# Nanobody variants against a plasmid stabilization system protein

## The chemical problem

The target is a plasmid stabilization system protein from Planctomycetota, and the site on it mixes two kinds of surface. One is helical, rich in alanine and leucine but interrupted by arginine and glutamate. The other is a β-strand that offers backbone groups for hydrogen bonding. A binder has to cover the greasy patches, answer the charges and meet the strand at the same time. The binder here is a nanobody, a single antibody domain that makes contact mainly through three loops, CDR1 to CDR3.

All structures and outcomes below are computed; no experiment has checked any of them.

Target sequence: MNYQVRVLAKARRDLESILRYIALKSPAGAARLLGRFQAEMKRLEREPYASAVAPEADEVGEEVRHALFRTRAGRTYRAIFVIVGEEVRILRVRGSGQPPVRDWELKE

Starting nanobody sequence: QVQLVESGGGLVQPGGSLRLSCAASGFTSSIFYMGWYRQAPGKQRELVARFVLSDLADYADSVKGRFTISGDNAKNTVYLQMNSLKPEDTAVYYCNAVSAFNDSGRLGKDYWGQGTQVTVSS

Structure prediction before any mutation:
């Protein structure tokens, strides 16, 4: 079974901000992180339920999950998502050490 | 429909210069990186130079100091100024662009031009 992964507008902006921050110091590092993100999104096309329920699920009251990605020397990042039918919607992207995303930050 | 069109290749003597152009059209989403790869006969395609997020340059070690990537955002065009060319630079040069995702938020694509031949020989 394959799911369609859709990266929503706030998550796209999150990822672009992260990639620009890294690219100011290491353009090659940013390119590697994008590659890891894309690989993780392809895994979500096949196995989205293998990702754990995210800490955000408690506040939101919904089954919000997160997929982790990183480079060898870099920080871990979290793609926060929900599964709706056969669609995986990526809501936000955060660094792993940041506080949980609040309910209003997951909206539009 | 995304298209990448290269130009500027040719035959040049060692020590000479060439300027490659790549014009992009049909993009409706953010380009993450855009630049140049090359492939010599019998070898794998390798990075030469690229912009990351339209303004941050990444170069292969073998071309640093000799090649310069530049861009014209108004024309959606990137250029590769190749100076002090060596026979080892002989290859087909490909324009490449990658988007992280399309306008609908699905995973982006890796786009390639048809290539332009650069030959450095006496």
């Amino acid at each position: 079974m394959n799911y369609q992964v859709r990266v929503l507008a706030k998550a796209r902006r999150d990822l672009e901000s992260i990639l620009r921050y890294i690219a100011l110091k290491s353009p090659a590092g940013a390119a590697r992180l994008l590659g890891r993100f894309q690989a993780e999104m392809k895994r979500l096309e096949r196995e989205p339920y293998a990702s754990a329920v995210a800490p955000e699920a408690d506040e939101v009251g919904e089954e919000v999950r997160h997929a982790l990605f990183r480079t060898r020397a870099g920080r871990t990042y979290r793609a926060i998502f929900v599964i709706v039918g056969e669609e995986v919607r990526i809501l936000r992207v955060r660094g792993s050490g940041q506080p949980p995303v609040r309910d209003w930050e997951l909206k539009e | 429909q995304v298209q990448l069109v290269e130009s500027g290749g040719g035959l040049v003597q060692p020590g000479g210069s060439l300027r490659l152009s790549c014009a992009a059209s049909g993009f409706t989403s953010s380009i993450f990186y855009m630049g140049w790869y090359r492939q010599a006969p019998g070898k794998q395609r390798e990075l030469v130079a690229r912009f990351v997020l339209s303004d941050l340059a990444d170069y292969a070690d073998s071309v640093k100091g000799r090649f310069t990537i530049s861009g014209d955002n108004a024309k959606n065009t990137v250029y590769l100024q190749m100076n002090s060319l060596k026979p080892e630079d002989t290859a087909v040069y490909y324009c490449n662009a990658v988007s992280a995702f399309n306008d609908s938020g699905r995973l982006g694509k890796d786009y390639w031009g048809q290539g332009t031949q650069v030959t450095v020989s006496s």

Residues are numbered sequentially along each chain. In the starting model, CDR1 places F32 on target residues L19, A30, A31 and L34, with Y33 against A31. In CDR2, V52 and D58 pack on P27, L56 packs on A23 and L24, and D55 forms a salt bridge with R20. L53 packs on L19 and R20, and its backbone hydrogen-bonds to R20. In CDR3, F101 packs on R12, L107 packs on M41, and R106 hydrogen-bonds to Q4. The backbones of S104 and G105 hydrogen-bond to R6 and V7, the latter through the target's own backbone.

Each variant is compared with the running best, which changes only when a variant is predicted to surpass it.

## D55Q/G105W

The D55Q/G105W variant's affinity for the target is predicted to decrease, so the starting design stays the running best. In that design, D55 (CDR2) pairs its charge with target R20, and G105 (CDR3) shares a backbone hydrogen bond with V7. The model cannot place either new side chain reliably, so their contacts remain unknown. One likely factor is that glutamine is neutral and cannot replace a salt bridge. The two replacements are not separated.

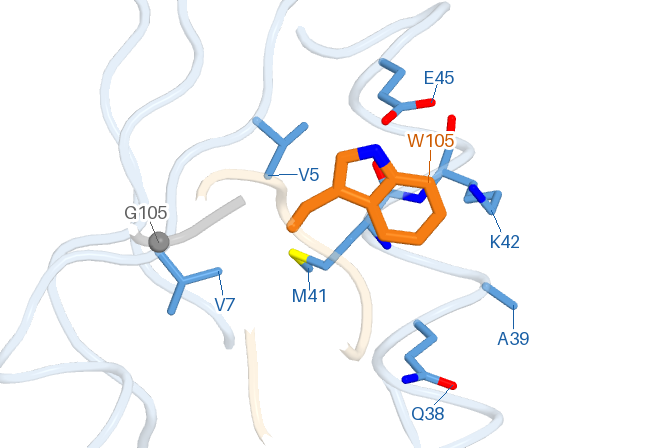
Close-up of G105W laid onto the earlier design's pose, with the old side chain in gray, the new one in orange and target residues V5, V7, Q38, A39, M41, K42 and E45 in blue. Here and below, any dashes link polar atoms that lie close in one sampled model; the description keeps to bonds found in a majority of the models.

## F32D

Note re F32D: it is predicted to weaken affinity for the target, and F32 is retained. This CDR1 phenylalanine sits on L19, A30, A31 and L34 of the target, an entirely nonpolar set. The position of the aspartate is not predicted with confidence. A negative charge probably suits such a greasy surface poorly.

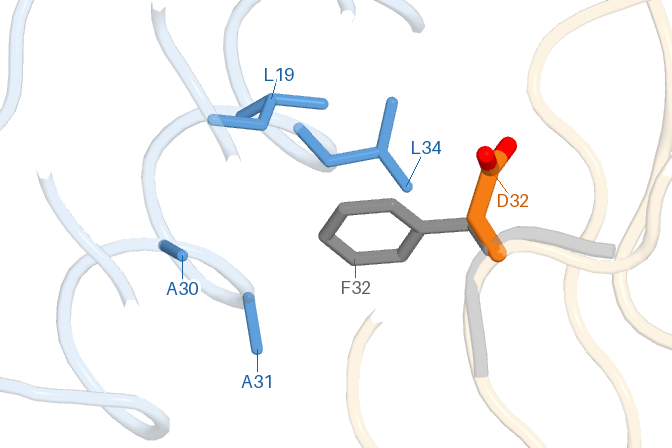
Close-up of F32D with target residues L19, A30, A31 and L34.

## Y33S

Y33S is predicted to render the binder far more potent at binding the target, and it becomes part of the running best. Y33 (CDR1) packs only on target A31; S33 keeps no lasting contact with the target. The backbone hydrogen bond from S104 to R6 also disappears. The smaller serine may relieve crowding beside A31, but the listed contacts show only losses and do not explain so large a gain.

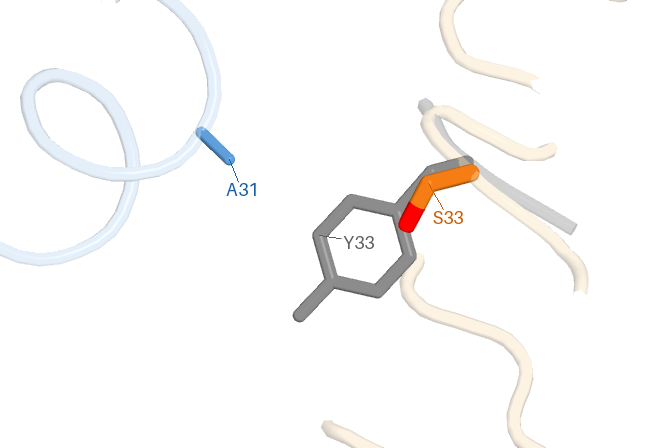
Close-up of Y33S with target residue A31.

## V52I/L53P

For the V52I/L53P variant, the interface with the target is predicted to bind worse, and neither replacement is kept. In CDR2, I52 holds the packing on P27 and adds A23, while R50 gains contact with A31. L53, however, had packed on R20 and hydrogen-bonded to it through its backbone, and P53 holds on to neither interaction. Proline's rigid ring may be a poor fit at this point in the loop, although the pair cannot be untangled.

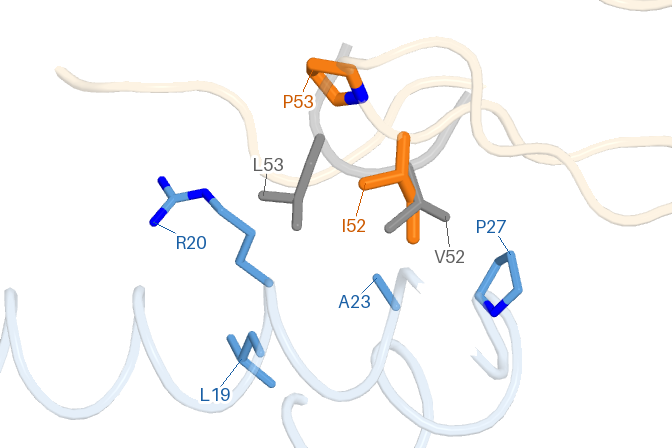
Close-up of V52I and L53P with target residues L19, R20, A23 and P27.

## L53V/V98S

Flagging L53V/V98S: this variant is probably looser than the running best, which is unchanged. V53 (CDR2) still packs on R20 and picks up A23, but the backbone hydrogen bond to R20 is gone. In CDR3, V98 had only a marginal contact with L34, and S98 has none that lasts. Valine is shorter than leucine, which may limit its reach here. How much each replacement contributes is unresolved.

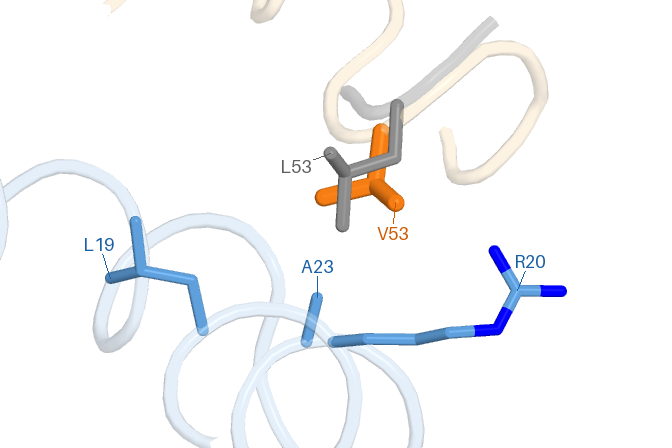
Close-up of L53V with target residues L19, R20 and A23.

## A100M/R106H

Entry for A100M/R106H; relative to the running best, binding is predicted to improve, and both replacements are carried forward. Both lie in CDR3. A100 packs on target L34, and M100 covers E16 as well. R106 packs on Q4 and hydrogen-bonds to it; H106 gives up that bond but packs on both Q4 and R6. L53 also packs on L19 again. Methionine's longer nonpolar chain plausibly helps by covering more surface, but the pair was modelled only together.

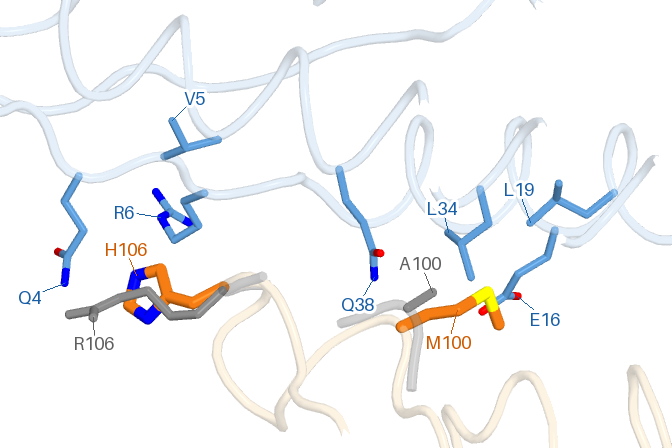
Close-up of R106H and A100M with target residues Q4, V5, R6, E16, L19, L34 and Q38.

## R50S/G105Q

The R50S/G105Q variant's affinity for the target is predicted to decrease sharply, and the running best stands. R50 (CDR2) makes only slight contact with A28 and A31, and S50 makes none that persists. In CDR3, Q105 loses the backbone hydrogen bond to V7 and merely grazes V5 and R6. S99 gains a backbone hydrogen bond to Q38 and L107 packs on Q38, while V52 leaves P27 and H106 leaves R6. Any side chain at 105 needs room that glycine does not, which may disturb the fit at the strand.

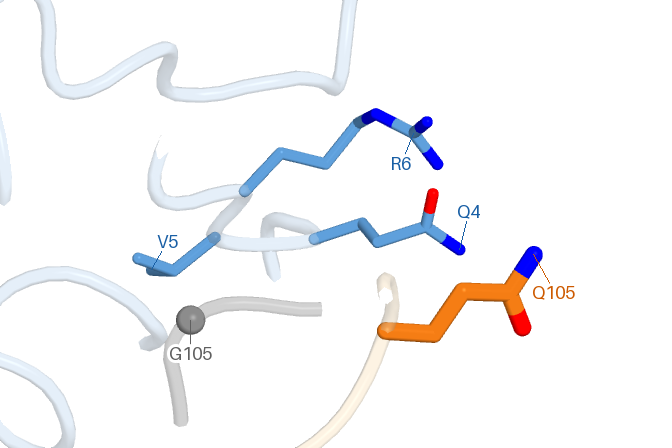
Close-up of G105Q, with the old binder laid onto the new pose, and target residues Q4, V5 and R6.

## F101Q/G105P

Note re F101Q/G105P: the pair is predicted to weaken affinity for the target severely, and it is set aside. In the running best, F101 (CDR3) packs on V7, R12, L15 and F37. Q101 keeps no stable contact, and P105 loses the backbone bond to V7, brushing only E45. The whole pose shifts, and H106 loses Q4 and R6. Polar glutamine is probably a weak substitute for phenylalanine beside L15 and F37, though the proline may matter as much.

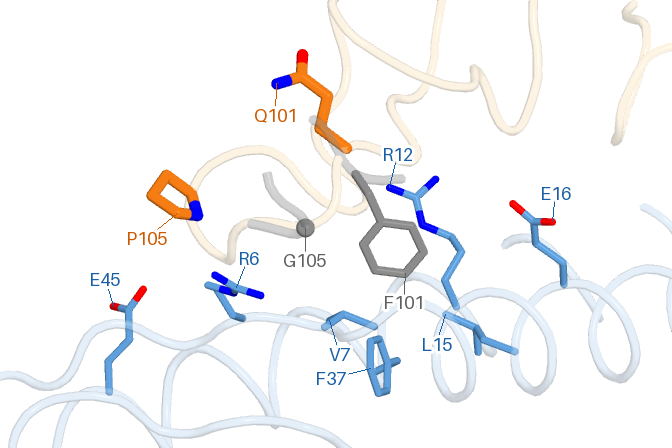
Close-up of F101Q and G105P with target residues R6, V7, R12, L15, E16, F37 and E45.

## V52Q/G105W

V52Q/G105W is predicted to render the binder far less potent at binding the target, so V52 and G105 remain. V52 (CDR2) packs on P27, and G105 (CDR3) bonds to the V7 backbone. Neither replacement has a dependable modelled position, so what they touch cannot be said. Polar glutamine is likely a poorer partner than valine for nonpolar P27, but the bulky tryptophan clouds the comparison.

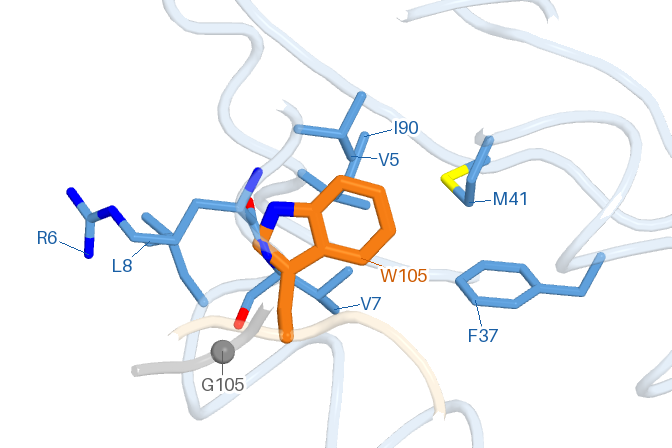
Close-up of G105W laid onto the earlier design's pose, with target residues V5, R6, V7, L8, F37, M41 and I90.

## F32M

For the F32M variant, the interface with the target is predicted to bind far worse, and F32 is kept. Methionine is nonpolar, like the phenylalanine that rests on L19, A30, A31 and L34, yet the model gives it no reliable placement. Greasiness alone therefore seems insufficient at this CDR1 position; the flat aromatic ring may matter too.

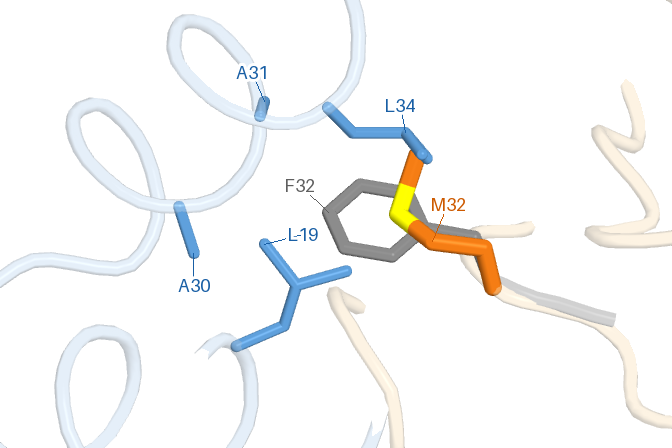
Close-up of F32M with target residues L19, A30, A31 and L34.

## F32L/F101L

Flagging F32L/F101L: this variant is probably far looser than the running best, which does not change. Two phenylalanines become leucines, one in CDR1 over L19, A30, A31 and L34, the other in CDR3 over V7, R12, L15 and F37. Neither leucine is positioned with confidence. Both replacements stay nonpolar but remove an aromatic ring, a plausible cost, with no way to tell which loss weighs more.

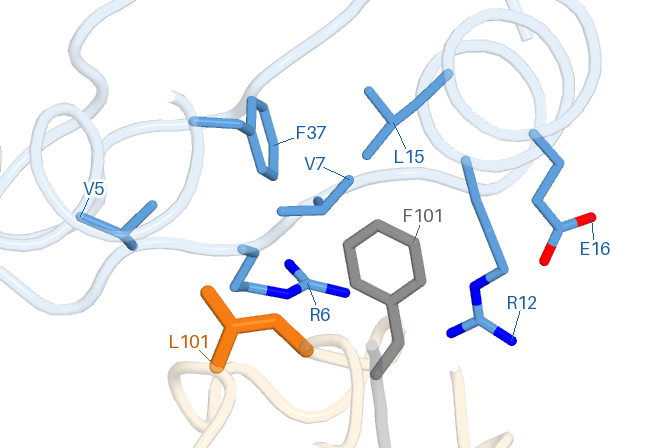
Close-up of F101L with target residues V5, R6, V7, R12, L15, E16 and F37.

## V52M/G105W

Entry for V52M/G105W; relative to the running best, binding is predicted to deteriorate strongly, and the pair is dropped. M52 (CDR2) still packs on P27. W105 (CDR3) packs on V5, V7, F37 and M41 but loses the backbone bond to V7. S99 and M100 gain backbone hydrogen bonds to Q38, and L107 packs on Q38, while H106 leaves Q4 and R6. The tryptophan's bulk may force this rearrangement; the added contacts evidently do not compensate in the prediction.

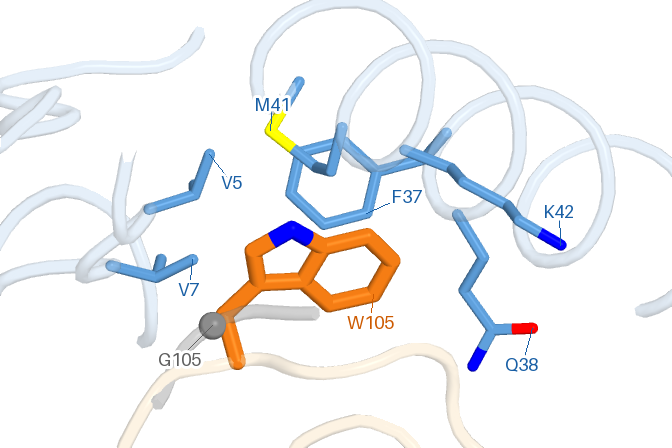
Close-up of G105W, with the old binder laid onto the new pose, and target residues V5, V7, F37, Q38, M41 and K42.

## V52F

The V52F variant's affinity for the target is predicted to decrease greatly, and V52 stays. Here the CDR2 replacement stands alone. F52 packs on P27 just as valine does, and the H106 side chain gains a hydrogen bond to the backbone of V5. D58, however, loses its contact with P27. Phenylalanine's larger size may crowd D58 out, though that one lost contact hardly accounts for the scale of the drop.

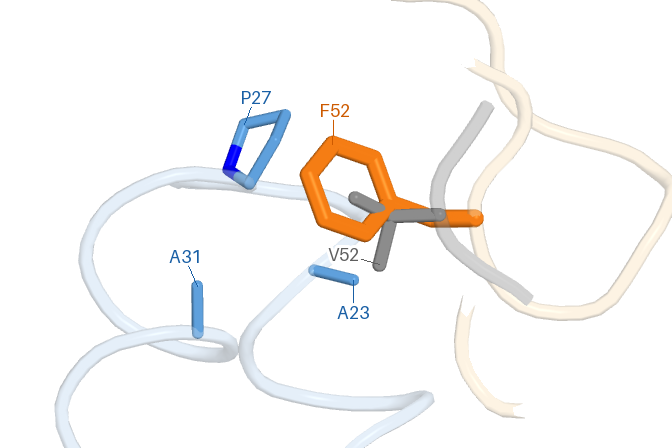
Close-up of V52F with target residues A23, P27 and A31.

## D58Y/F101L

Note re D58Y/F101L: the pair is predicted to weaken affinity for the target markedly, and neither replacement is adopted. D58 (CDR2) packs on P27, and F101 (CDR3) packs on V7, R12, L15 and F37. The model is unsure where both new side chains go. Losing the aromatic ring at 101 is a reasonable suspect, but the much larger tyrosine at 58 could be equally responsible.

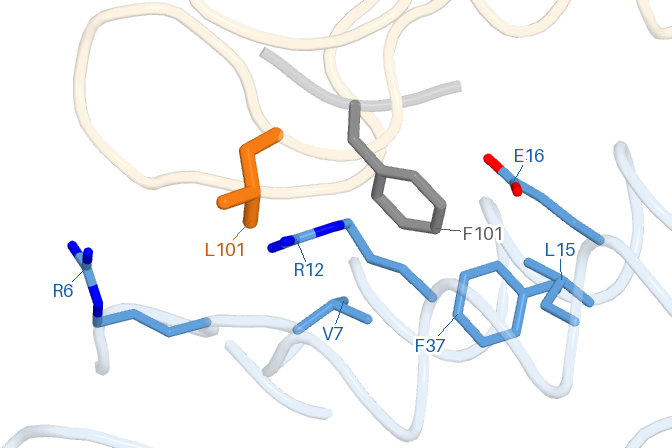
Close-up of F101L with target residues R6, V7, R12, L15, E16 and F37.

## L53M/L56I

L53M/L56I is predicted to render the binder more potent at binding the target, and both replacements join the running best. Both are in CDR2. L53 packs on L19 and R20; M53 keeps these contacts and the backbone hydrogen bond to R20, and adds packing on E16. I56 sits on A23 and L24, exactly as leucine did. Methionine's long nonpolar chain may account for the extra contact, but the share owed to isoleucine is unknown.

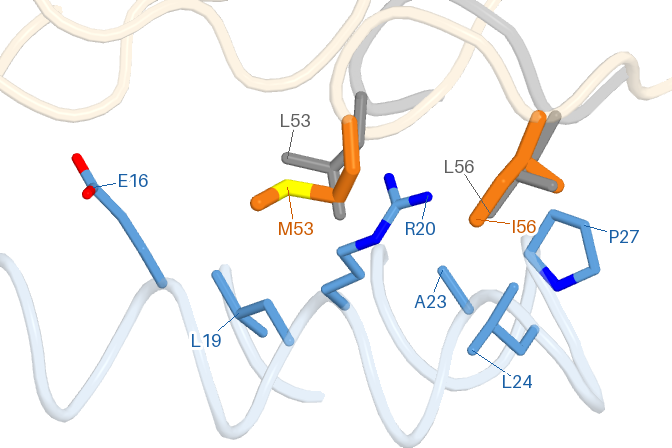
Close-up of L53M and L56I with target residues E16, L19, R20, A23, L24 and P27.

## F32I/D55N

For the F32I/D55N variant, the interface with the target is predicted to bind far worse, and both original residues are retained. I32 (CDR1) keeps only L34 of phenylalanine's four partners. N55 (CDR2) barely reaches R20, and the salt bridge is gone, as expected for a neutral side chain. I56 gains P27, D58 gains A28 and M100 gains L15, while F101 loses L15. The two losses cannot be weighed separately.

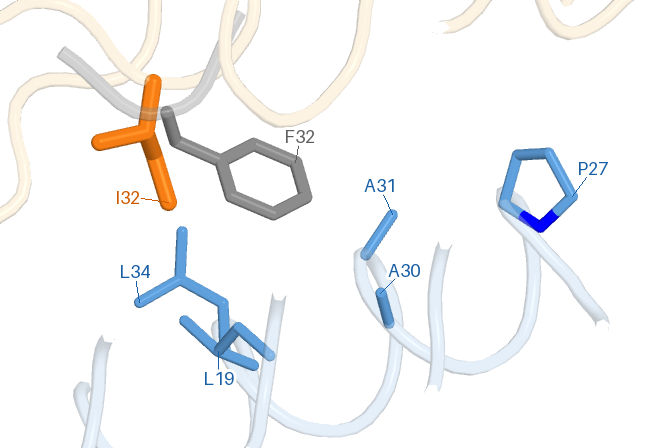
Close-up of F32I with target residues L19, P27, A30, A31 and L34.

## R50T/L107G

Flagging R50T/L107G: this variant is probably far looser than the running best, which is left as it was. R50 (CDR2) lightly touches P27, A28 and A31; T50 has no enduring contact. L107 (CDR3) packs on M41, whereas G107 only skims Q38. M100 gains a backbone hydrogen bond to Q38, and H106 packs on E45 and hydrogen-bonds to it, but H106 leaves R6 and G105 loses its bond to V7. Glycine has no side chain to cover M41, a likely part of the cost.

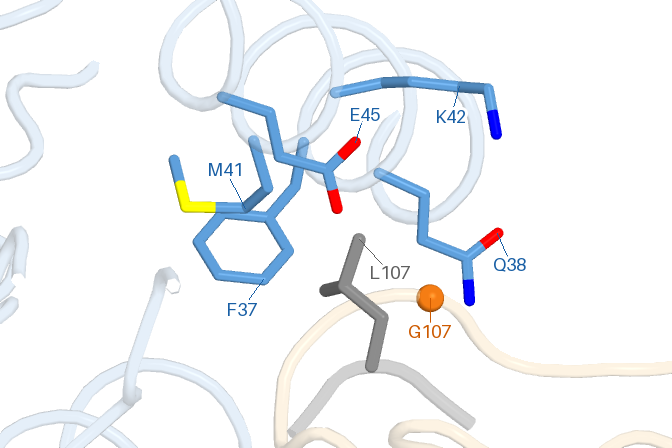
Close-up of L107G with target residues F37, Q38, M41, K42 and E45.

## F32W

Entry for F32W; relative to the running best, binding is predicted to deteriorate greatly, so F32 persists. W32 (CDR1) is aromatic and still packs on L19, A30, A31 and L34, and L107 gains K42. Elsewhere, V52 loses P27 and M53 loses its backbone hydrogen bond to R20. Tryptophan's greater size may push the neighboring loop out of place, even with its own contacts intact.

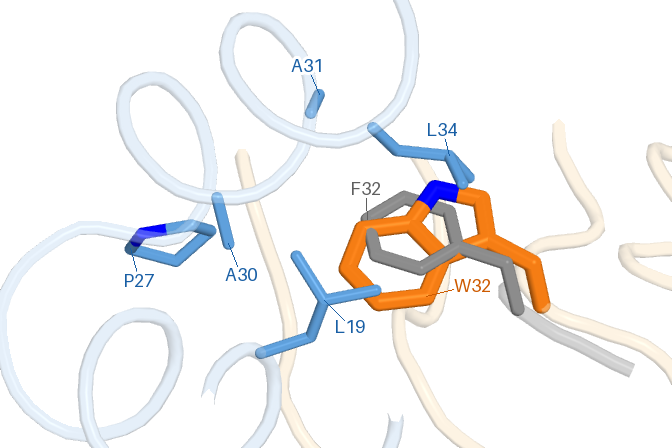
Close-up of F32W with target residues L19, P27, A30, A31 and L34.

## M53E

The M53E variant's affinity for the target is predicted to decrease, and M53 is kept. E53 (CDR2) still packs on R20 but loses E16, L19 and the backbone hydrogen bond to R20. The H106 side chain gains a hydrogen bond to the backbone of V5. Glutamate's charge could favor R20, yet it is probably unwelcome near the like-charged E16.

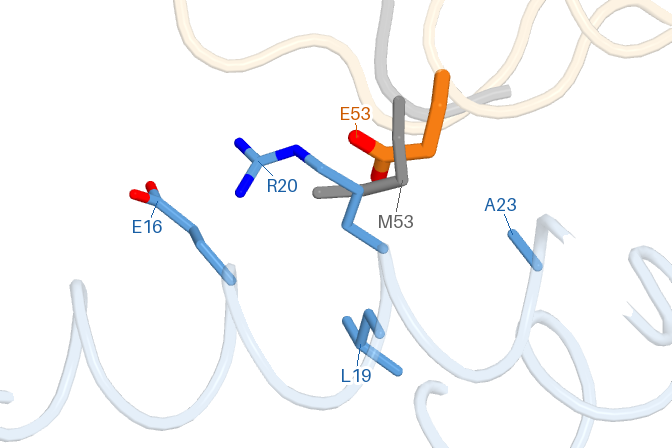
Close-up of M53E with target residues E16, L19, R20 and A23.

## The overall best design

The overall best design carries Y33S, L53M, L56I, A100M and R106H, and is predicted to bind far better than the starting design. Its modelled interface is confident, and it includes a hydrogen bond between S30 (CDR1) and target E16.

Final nanobody sequence: QVQLVESGGGLVQPGGSLRLSCAASGFTSSIFSMGWYRQAPGKQRELVARFVMSDIADYADSVKGRFTISGDNAKNTVYLQMNSLKPEDTAVYYCNAVSMFNDSGHLGKDYWGQGTQVTVSS

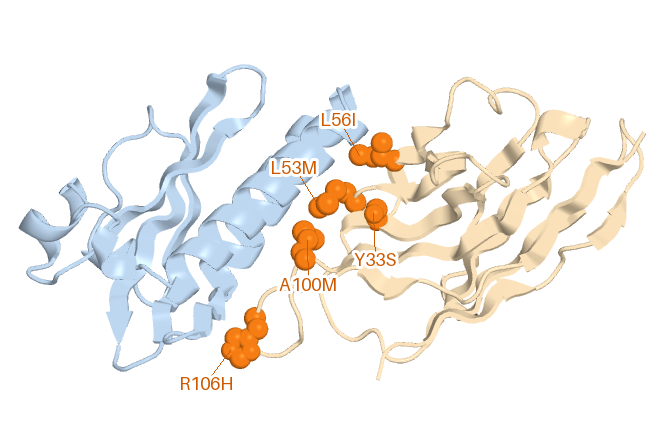
The whole final complex, with the target in pale blue, the binder in pale orange and the side chains that differ from the start as orange spheres.

## What this target wants from a binder

The predictions favor phenylalanine at binder position 32, over L19, A30, A31 and L34. Aspartate, methionine and tryptophan each fail there alone, and leucine and isoleucine fail in pairs, so the position appears to want an aromatic ring of just this size. Next to it, small serine is strongly preferred to tyrosine at 33, for reasons the contacts leave open.

In CDR2, position 53 favors a long, flexible, nonpolar side chain: methionine does well alongside L56I, and glutamate alone does worse. Proline and valine also do worse, but in pairs. Valine at 52 looks best kept against P27, since phenylalanine alone is harmful and the other replacements failed in company. An acid at 55 matches R20, and both neutral substitutes appear in losing pairs. Isoleucine at 56 is acceptable over A23 and L24, though its own benefit is unproven.

In CDR3, the model favors M100 with H106, credited only as a pair. Keeping F101 against V7, R12, L15 and F37, and L107 against M41, also seems prudent, though neither was tested alone. The same caution applies to G105: tryptophan, glutamine and proline all appear in losing pairs, and each loses or fails to show the backbone bond to V7.

What to avoid, then, is charge on the greasy helical patch, bulk at 52 and 105, and trust in contact counts alone: several variants gain contacts and are still predicted to bind worse.